User: Which surface of the target does the binder cover? The target is an AAA family ATPase from an uncultured Rikenella species, possibly just one domain, and the binder is a nanobody.

Target: MIHRTLEDKLRQLATKYPFVTITGPRQSGKSTLAEMTFPDYHRVSLEDLDNRAFAAEDPRGFIATYPARTIIDEVQRVPSLLSYLQTHADRERQTGMYILTGSQNTELMEAVDQS

Starting binder: QVQLQESGGGLVQAGGSLRLSCAASGSYVEDYDIDWDRQAPGKQRELVATIYKNGDIEYADSVKGRFTISRDNAKNTVYLQMNSLKPEDTAVYYCNALDMRSPRKPIIYWGQGTQVTVSS

Structure prediction before any mutation:
Amino acid sequence: MIHRTLEDKLRQLATKYPFVTITGPRQSGKSTLAEMTFPDYHRVSLEDLDNRAFAAEDPRGFIATYPARTIIDEVQRVPSLLSYLQTHADRERQTGMYILTGSQNTELMEAVDQS
Amino acid sequence: QVQLQESGGGLVQAGGSLRLSCAASGSYVEDYDIDWDRQAPGKQRELVATIYKNGDIEYADSVKGRFTISRDNAKNTVYLQMNSLKPEDTAVYYCNALDMRSPRKPIIYWGQGTQVTVSS
Repeated sequence: MIHRTLEDKLRQLATKYPFVTITGPRQSGKSTLAEMTFPDYHRVSLEDLDNRAFAAEDPRGFIATYPARTIIDEVQRVPSLLSYLQTHADRERQTGMYILTGSQNTELMEAVDQS
Repeated sequence: QVQLQESGGGLVQAGGSLRLSCAASGSYVEDYDIDWDRQAPGKQRELVATIYKNGDIEYADSVKGRFTISRDNAKNTVYLQMNSLKPEDTAVYYCNALDMRSPRKPIIYWGQGTQVTVSS
């Protein structure tokens, strides 16, 4: 099935999976696409050092703050968070819980592949 | 993980042709569904053409008959041949790859884009 926009493709993936990851070059419009597609989702960026520290040091607290319907930008800044998100998603058995964006790097891909 | 680099854009007169390339590295292009999409100023990003892993192809109605997507596995590259170009085809063209190998974690890999400008 061909979707008319990439937004339509993202919406469809979000109905089937607990989270969808978008990765590519920095400043490629990934976060903007996510925000346009899911305008009612919470938005939290791990470029922000306070958010990054929170996610890294208290991932369960981070997830309690953002338990679903959340766009997490630059998730590669805290690769370990992916394992906690996966465990949370497995318990909740919901779709569309997270939209994850990030720049391509080895740590992000390894963390995504392992969970 | 796959990295995508688009090339082949430029300025062309209406009625002309361009061939865009989406060169993949770090992985094999045949392992992904590959889309070409485009974004004109002030518009949403529009899907243009898809080549699936199995080789099936789909086109948007707006380009059907004018654009041809193809894949060259030996060069690890997907092409978009654009014929009979119109001013409304002016946009930044992107390739992206959908990785579904992890069944619970779809990943969309995104390229930098290449500008196509069709003058009237």

Reply: It covers the target's strand from Phe19 to Thr23 and nearby helices bearing Leu6, Leu13 and Val112. The binder's CDR3 loop pairs with that strand through backbone hydrogen bonds, and its framework meets the target's N-terminal stretch. Numbering is sequential along each chain, not an antibody scheme. Every structure and effect here is computed by a prediction model, with no binding measured. Each step mutates the current lead, initially the starting binder.

User: Good or bad for predicted binding: valine in place of Ile108?

Reply: Very bad. The binder's Ile108 rests against the target's Leu10 and Ile22, its backbone bonding to Thr21 and Thr23. With valine, no reliable binding pose emerges. The contacts don't explain why one carbon matters so much.

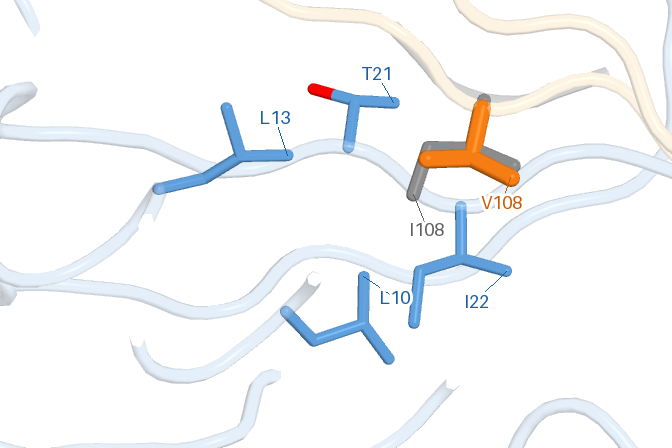
Valine in place of Ile108 near the target's Leu10 and Ile22, with old side chains gray, new ones orange and target residues blue. Throughout, dashed lines are the polar contacts of just the one model drawn; the discussion ignores those that don't recur across predictions.

User: Up, down or flat: where does predicted binding go with tyrosine in place of Glu58 and serine in place of Ile107?

Reply: Down. In CDR2, Glu58 has no stable contact, while Ile107 lies against the target's Thr21 and Val112. The variant's placement is uncertain. Losing that nonpolar contact is a plausible cause, but neither mutation is isolated.

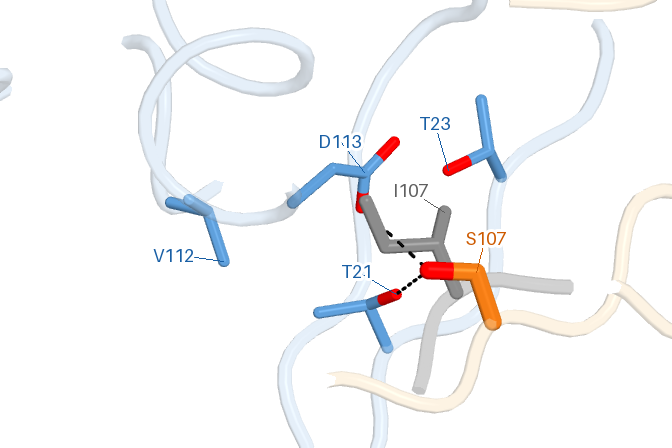
Serine in place of Ile107, near the target's Thr21 and Val112.

User: With methionine in place of Tyr59 and leucine in place of Tyr109, is the binder predicted to be worse than the current lead?

Reply: No, about equivalent. Tyr109 presses against the target's Thr23, Gln104 and Met109, which leucine only grazes. In CDR2, the new methionine brushes the target's Met1. Contacts gained with the target's Leu13 may offset those lost. Neither mutation is kept.

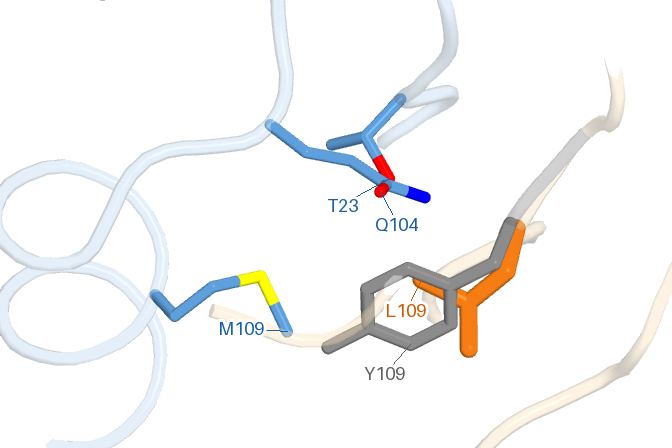
Leucine in place of Tyr109, near the target's Thr23, Gln104 and Met109.

User: Is leucine in place of Ile108 a predicted gain or loss?

Reply: Seemingly a gain, and it becomes the current lead. The backbone bonds persist, while the side chain shifts from the target's Leu10 and Ile22 to Leu6. Leucine branches farther from the backbone than isoleucine or valine, which may suit this hydrophobic patch.

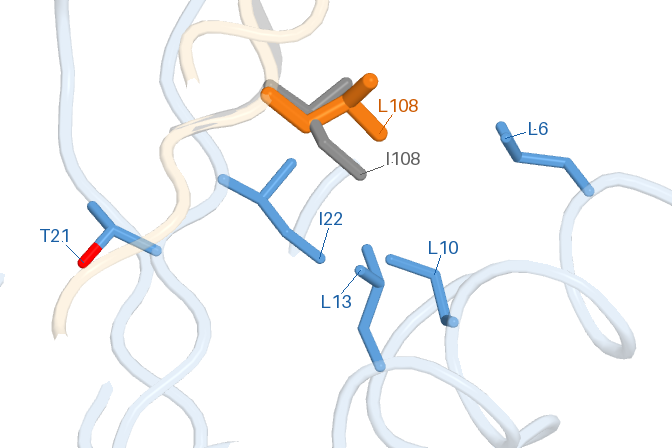
Leucine in place of Ile108, near the target's Leu6, Leu10 and Ile22.

User: Is predicted binding lower or higher with aspartate in place of Asn96 and glycine in place of Met100?

Reply: Lower. Like asparagine, aspartate only skims the target's Leu6, and it forms no salt bridge with nearby Lys9. Glycine gives up methionine's contact with the target's Tyr17 and may loosen CDR3. Either mutation could be responsible.

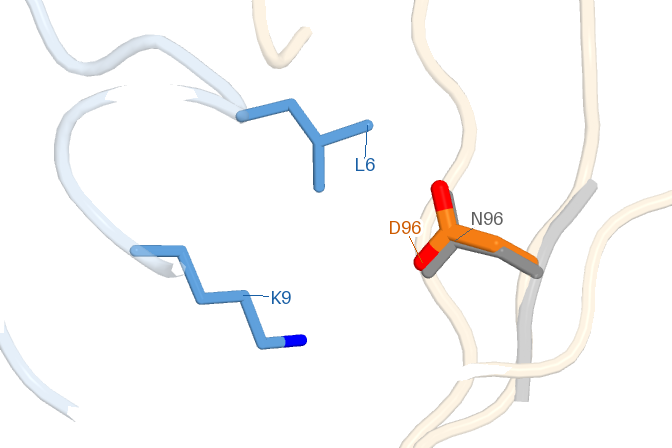
Aspartate in place of Asn96, near the target's Leu6 and Lys9.

User: Do histidine in place of Pro106 and proline in place of Leu108 strengthen, weaken or preserve predicted binding?

Reply: They weaken it greatly, leaving no dependable pose. Pro106 nestles among the target's Leu13, Tyr17 and Val20, where histidine may be too bulky. Proline at 108 lacks the backbone NH used in strand pairing. Both explanations are inferences.

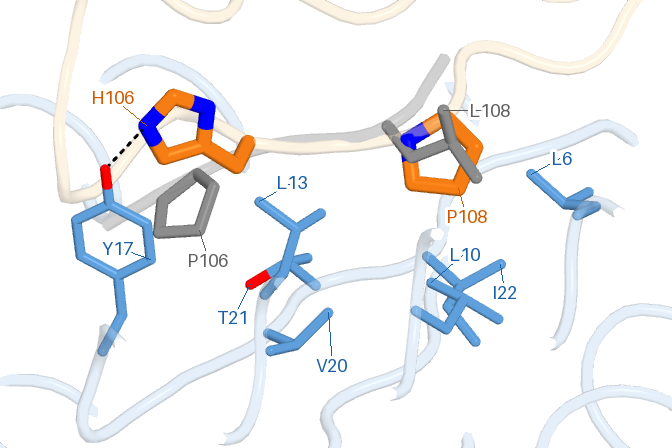
Histidine in place of Pro106 and proline in place of Leu108, near the target's Leu13, Tyr17 and Thr21.

User: Good or bad in the model: tryptophan in place of Leu98, asparagine in place of Pro106 and tyrosine in place of Leu108?

Reply: Very bad. The binder's Leu98 lightly touches the target's Lys9 and Leu13, and the other two sit along the paired strand. No convincing complex forms. Added rings may crowd the hydrophobic patch, and asparagine brings polarity to it, but their effects can't be separated.

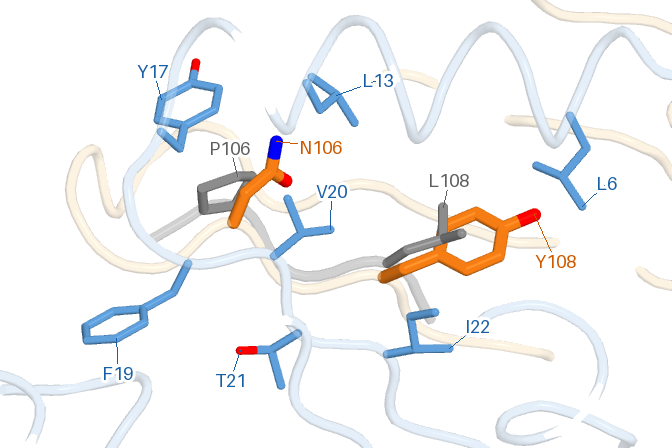
Asparagine in place of Pro106 and tyrosine in place of Leu108, near the target's Leu6, Leu13 and Tyr17.

User: Up, down or flat for predicted binding: serine in place of Asp56?

Reply: Flat. Neither residue at this CDR2 position makes lasting contact with the target, so the charge probably matters little. The current lead stays.

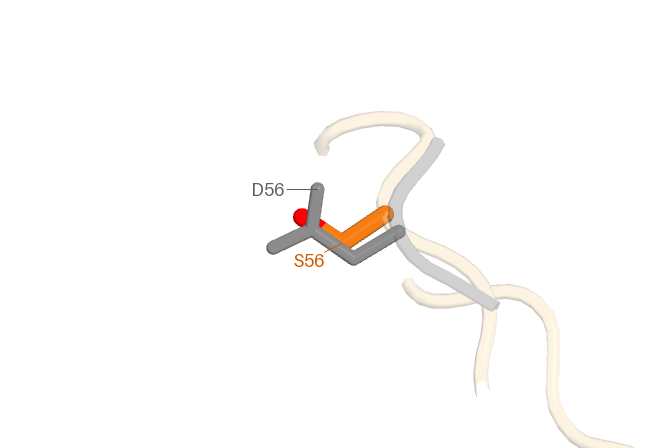
Serine in place of Asp56, with no target residue close enough to draw.

User: Is the binder expected to bind worse with methionine in place of Lys105 and glycine in place of Leu108?

Reply: Yes, worse. Methionine trades lysine's hydrogen bonds to the target's Val112 and Ser115 for packing against Thr21 and Val112, still touching Phe19. Glycine keeps the strand bonds but loses the target's Leu6. That vacancy may be the cost, though the mutations come together.

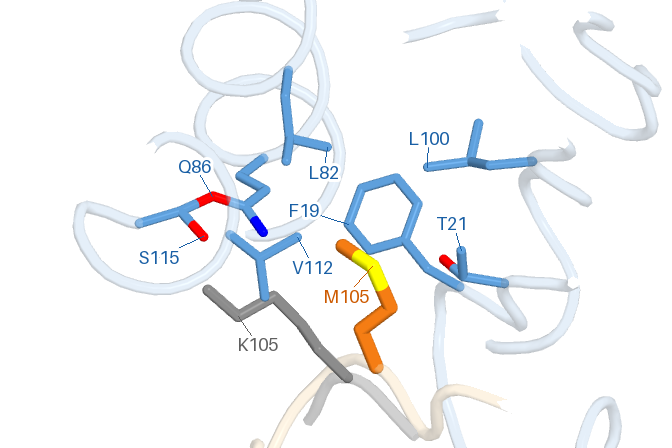
Methionine in place of Lys105, near the target's Phe19, Thr21 and Val112.

User: A predicted gain or loss: phenylalanine in place of Leu98 and asparagine in place of Pro103?

Reply: Seemingly a large loss, with no trustworthy pose. Both original residues make only glancing contact, Leu98 with the target's Lys9 and Leu13, and Pro103 with its Tyr17. Crowding or a changed loop shape is conceivable, but the contacts don't settle it.

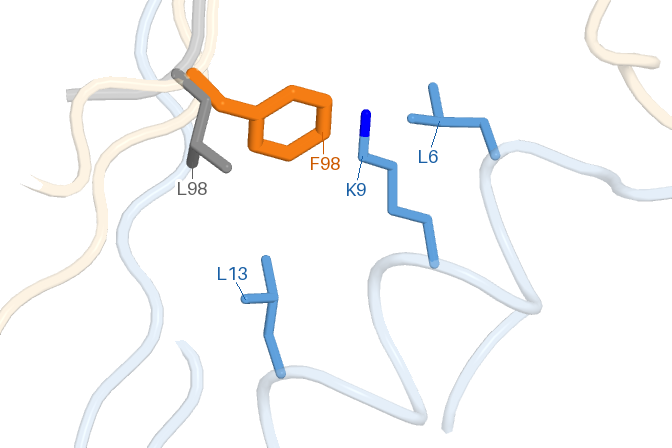
Phenylalanine in place of Leu98, near the target's Lys9 and Leu13.

User: Is computed binding lower or higher with tyrosine in place of Pro103, valine in place of Lys105 and glutamine in place of Pro106?

Reply: Much lower. Tyrosine hardly reaches the target, and valine meets its Phe19 and Val112 without lysine's hydrogen bonds. Glutamine adds a backbone bond to the target's Phe19 but loses Leu13 and Val20. A polar side chain may fit poorly there, though no mutation is isolated.

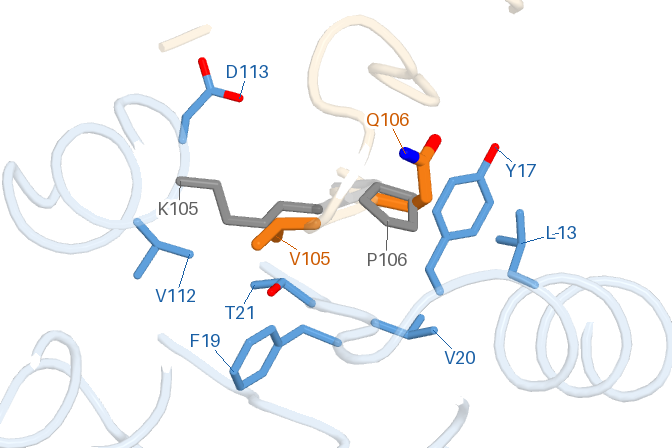
Valine in place of Lys105 and glutamine in place of Pro106, near the target's Leu13, Tyr17 and Phe19.

User: By your estimate, do leucine in place of Met100 and isoleucine in place of Lys105 strengthen, weaken or preserve binding?

Reply: They strengthen it, by this estimate, and both join the current lead. Leucine keeps the contact with the target's Tyr17. Isoleucine sheds lysine's hydrogen bonds and settles against the target's Phe19, Gln86 and Val112, a largely nonpolar spot that may suit it. The binder's Arg104 also gains a backbone bond to Phe19. The credit belongs to the pair.

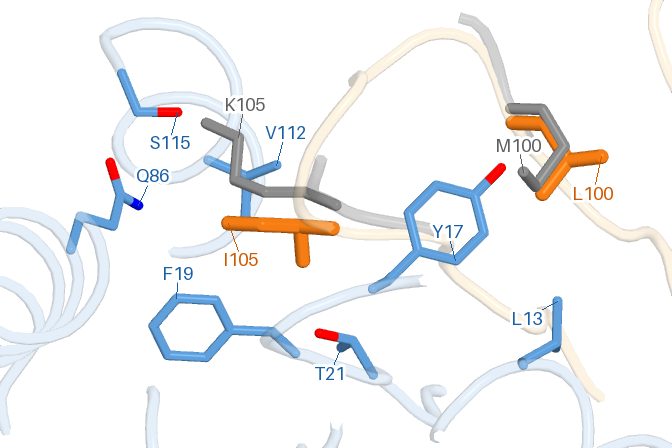
Isoleucine in place of Lys105 and leucine in place of Met100, near the target's Tyr17, Phe19 and Val112.

User: Good or bad for modelled binding: tryptophan in place of Pro103?

Reply: Very bad. Both residues merely brush the target's Tyr17, so the contacts don't explain it. Proline restricts the backbone and may hold CDR3 in shape, which fits the losses with asparagine and tyrosine here too.

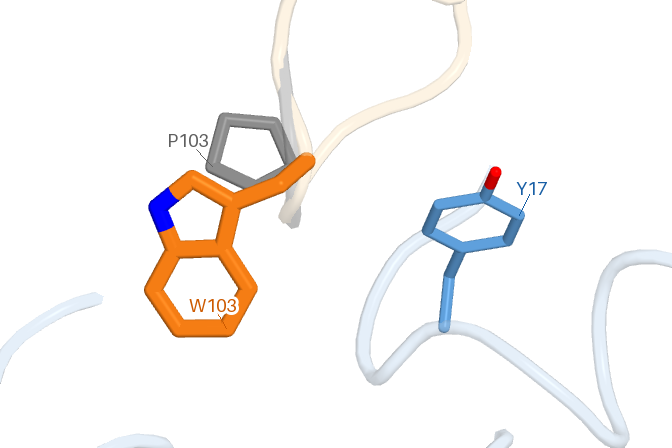
Tryptophan in place of Pro103, near the target's Tyr17.

User: Up, down or flat in the predictions: asparagine in place of Arg104?

Reply: Down. Arginine touches the target's Pro18 and Ser115, forms a salt bridge with Asp90 and bonds to the backbone of Phe19 and Ser115. Asparagine retains only Pro18, probably losing too much with nothing to compensate.

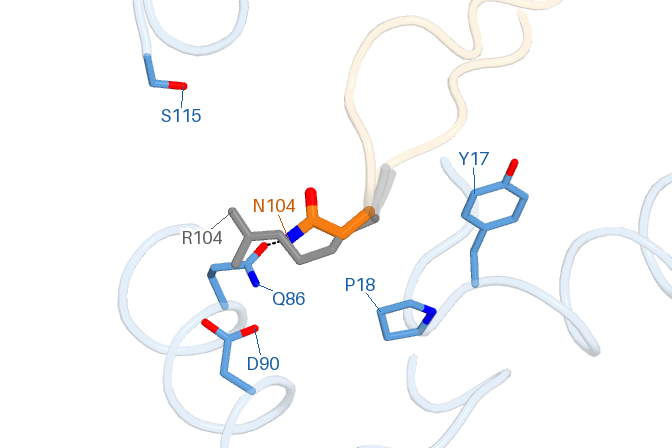
Asparagine in place of Arg104, near the target's Pro18, Asp90 and Ser115.

User: Is predicted binding worse than the current lead's with serine in place of Asn96 and proline in place of Leu98?

Reply: Yes, far worse, and the binder finds no settled position. Asn96 has no consistent contact here, while Leu98 leans on the target's Leu13. Proline could remove that support and distort the base of CDR3, although serine may contribute.

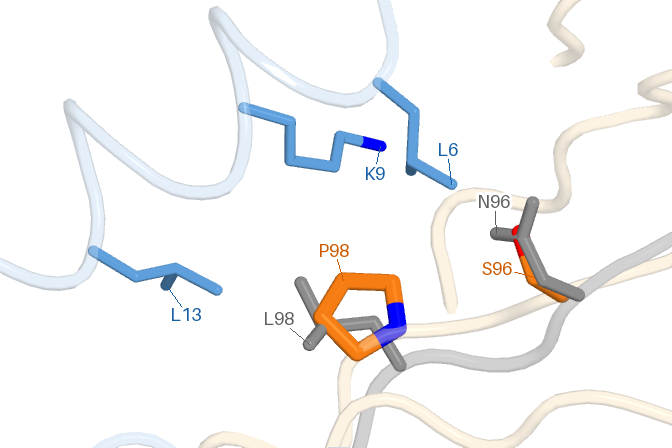
Proline in place of Leu98 and serine in place of Asn96, near the target's Lys9 and Leu13.

User: Does the model suggest a gain or a loss from alanine in place of Pro106?

Reply: Seemingly a gain, and it is carried forward. Alanine loses the target's Val20, keeps Leu13, Tyr17 and the Thr21 bond, and adds a backbone bond to Phe19. Unlike proline, it has an NH to donate. Glutamine makes that bond too, so being small and nonpolar may also matter.

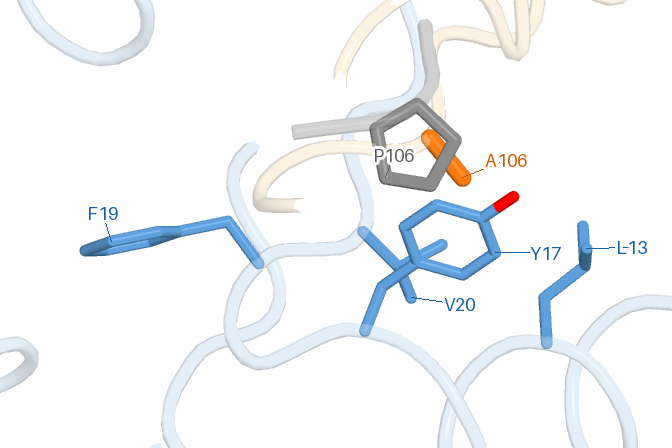
Alanine in place of Pro106, near the target's Leu13, Tyr17 and Phe19.

User: Is expected binding lower or higher with asparagine in place of Ser102?

Reply: Neither; essentially the same. Serine grazes the target's Tyr17, and asparagine adds only faint contact with Val112 and Asp113. This loop position seems peripheral, and serine stays.

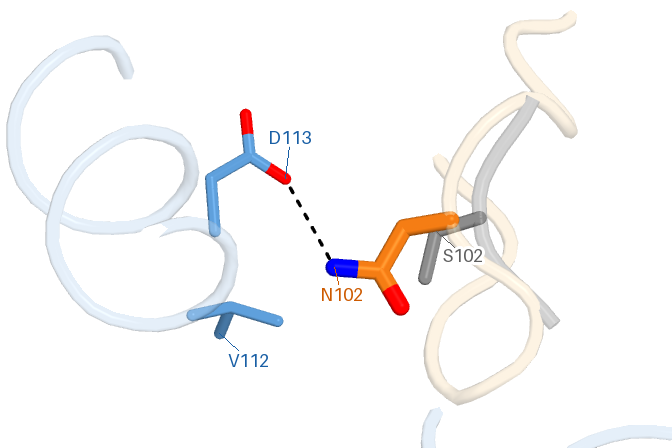
Asparagine in place of Ser102, near the target's Val112 and Asp113.

User: Do methionine in place of Ile34, isoleucine in place of Arg104 and methionine in place of Ile105 strengthen, weaken or preserve predicted binding?

Reply: They strengthen it, and all are kept. Position 34, in CDR1, stays clear of the target. Isoleucine at 104 loses the salt bridge to the target's Asp90 but, unlike asparagine, keeps the Phe19 backbone bond and fits against Pro18, Phe19 and Gln86. Methionine at 105 holds the target's Phe19 and Thr21, swapping Met109 for Val112. Nonpolar packing may outweigh the lost polar bonds, though no mutation can be credited alone.

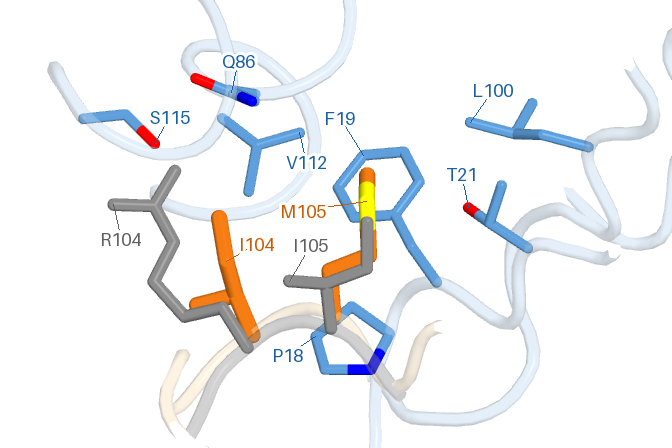
Isoleucine in place of Arg104 and methionine in place of Ile105, near the target's Pro18, Phe19 and Val112.

User: Which design is best overall, and what does this target want?

Reply: The design from that step, predicted to bind far better than the start, with a confidently modelled interface. It carries Met34, Leu100, Ile104, Met105, Ala106 and Leu108.

Final binder: QVQLQESGGGLVQAGGSLRLSCAASGSYVEDYDMDWDRQAPGKQRELVATIYKNGDIEYADSVKGRFTISRDNAKNTVYLQMNSLKPEDTAVYYCNALDLRSPIMAILYWGQGTQVTVSS

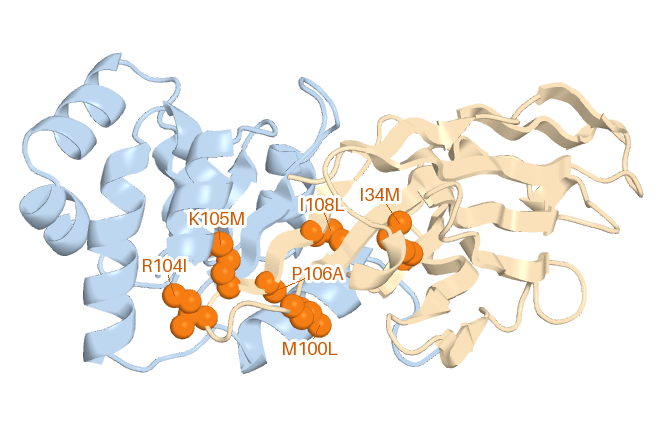
The final complex, with the target pale blue, the binder pale orange and side chains that differ from the start as orange spheres.

The predictions favor a CDR3 whose backbone pairs with the target's Phe19, Thr21 and Thr23, flanked by nonpolar side chains. The clearest preferences are leucine at binder position 108, facing the target's Leu6, and a small alanine at 106, beside its Leu13 and Tyr17. Leu100, Ile104 and Met105 extend the packing over the target's Tyr17, Pro18, Phe19 and Val112, though their support comes from combined mutations.

The binder's Trp110 against the target's Ile22 and Leu33, Leu47 along its N-terminus and Asp35 paired with its Lys9 persist from start to finish, but are never varied.

The predictions favor keeping the binder's Pro103 and, less certainly, Leu98 and Ile107. They argue against valine at 108, tryptophan at 103 and asparagine at 104. On the evidence of combined mutations, they also discourage rings at 98, larger polar residues at 106, and glycine, proline or tyrosine at 108.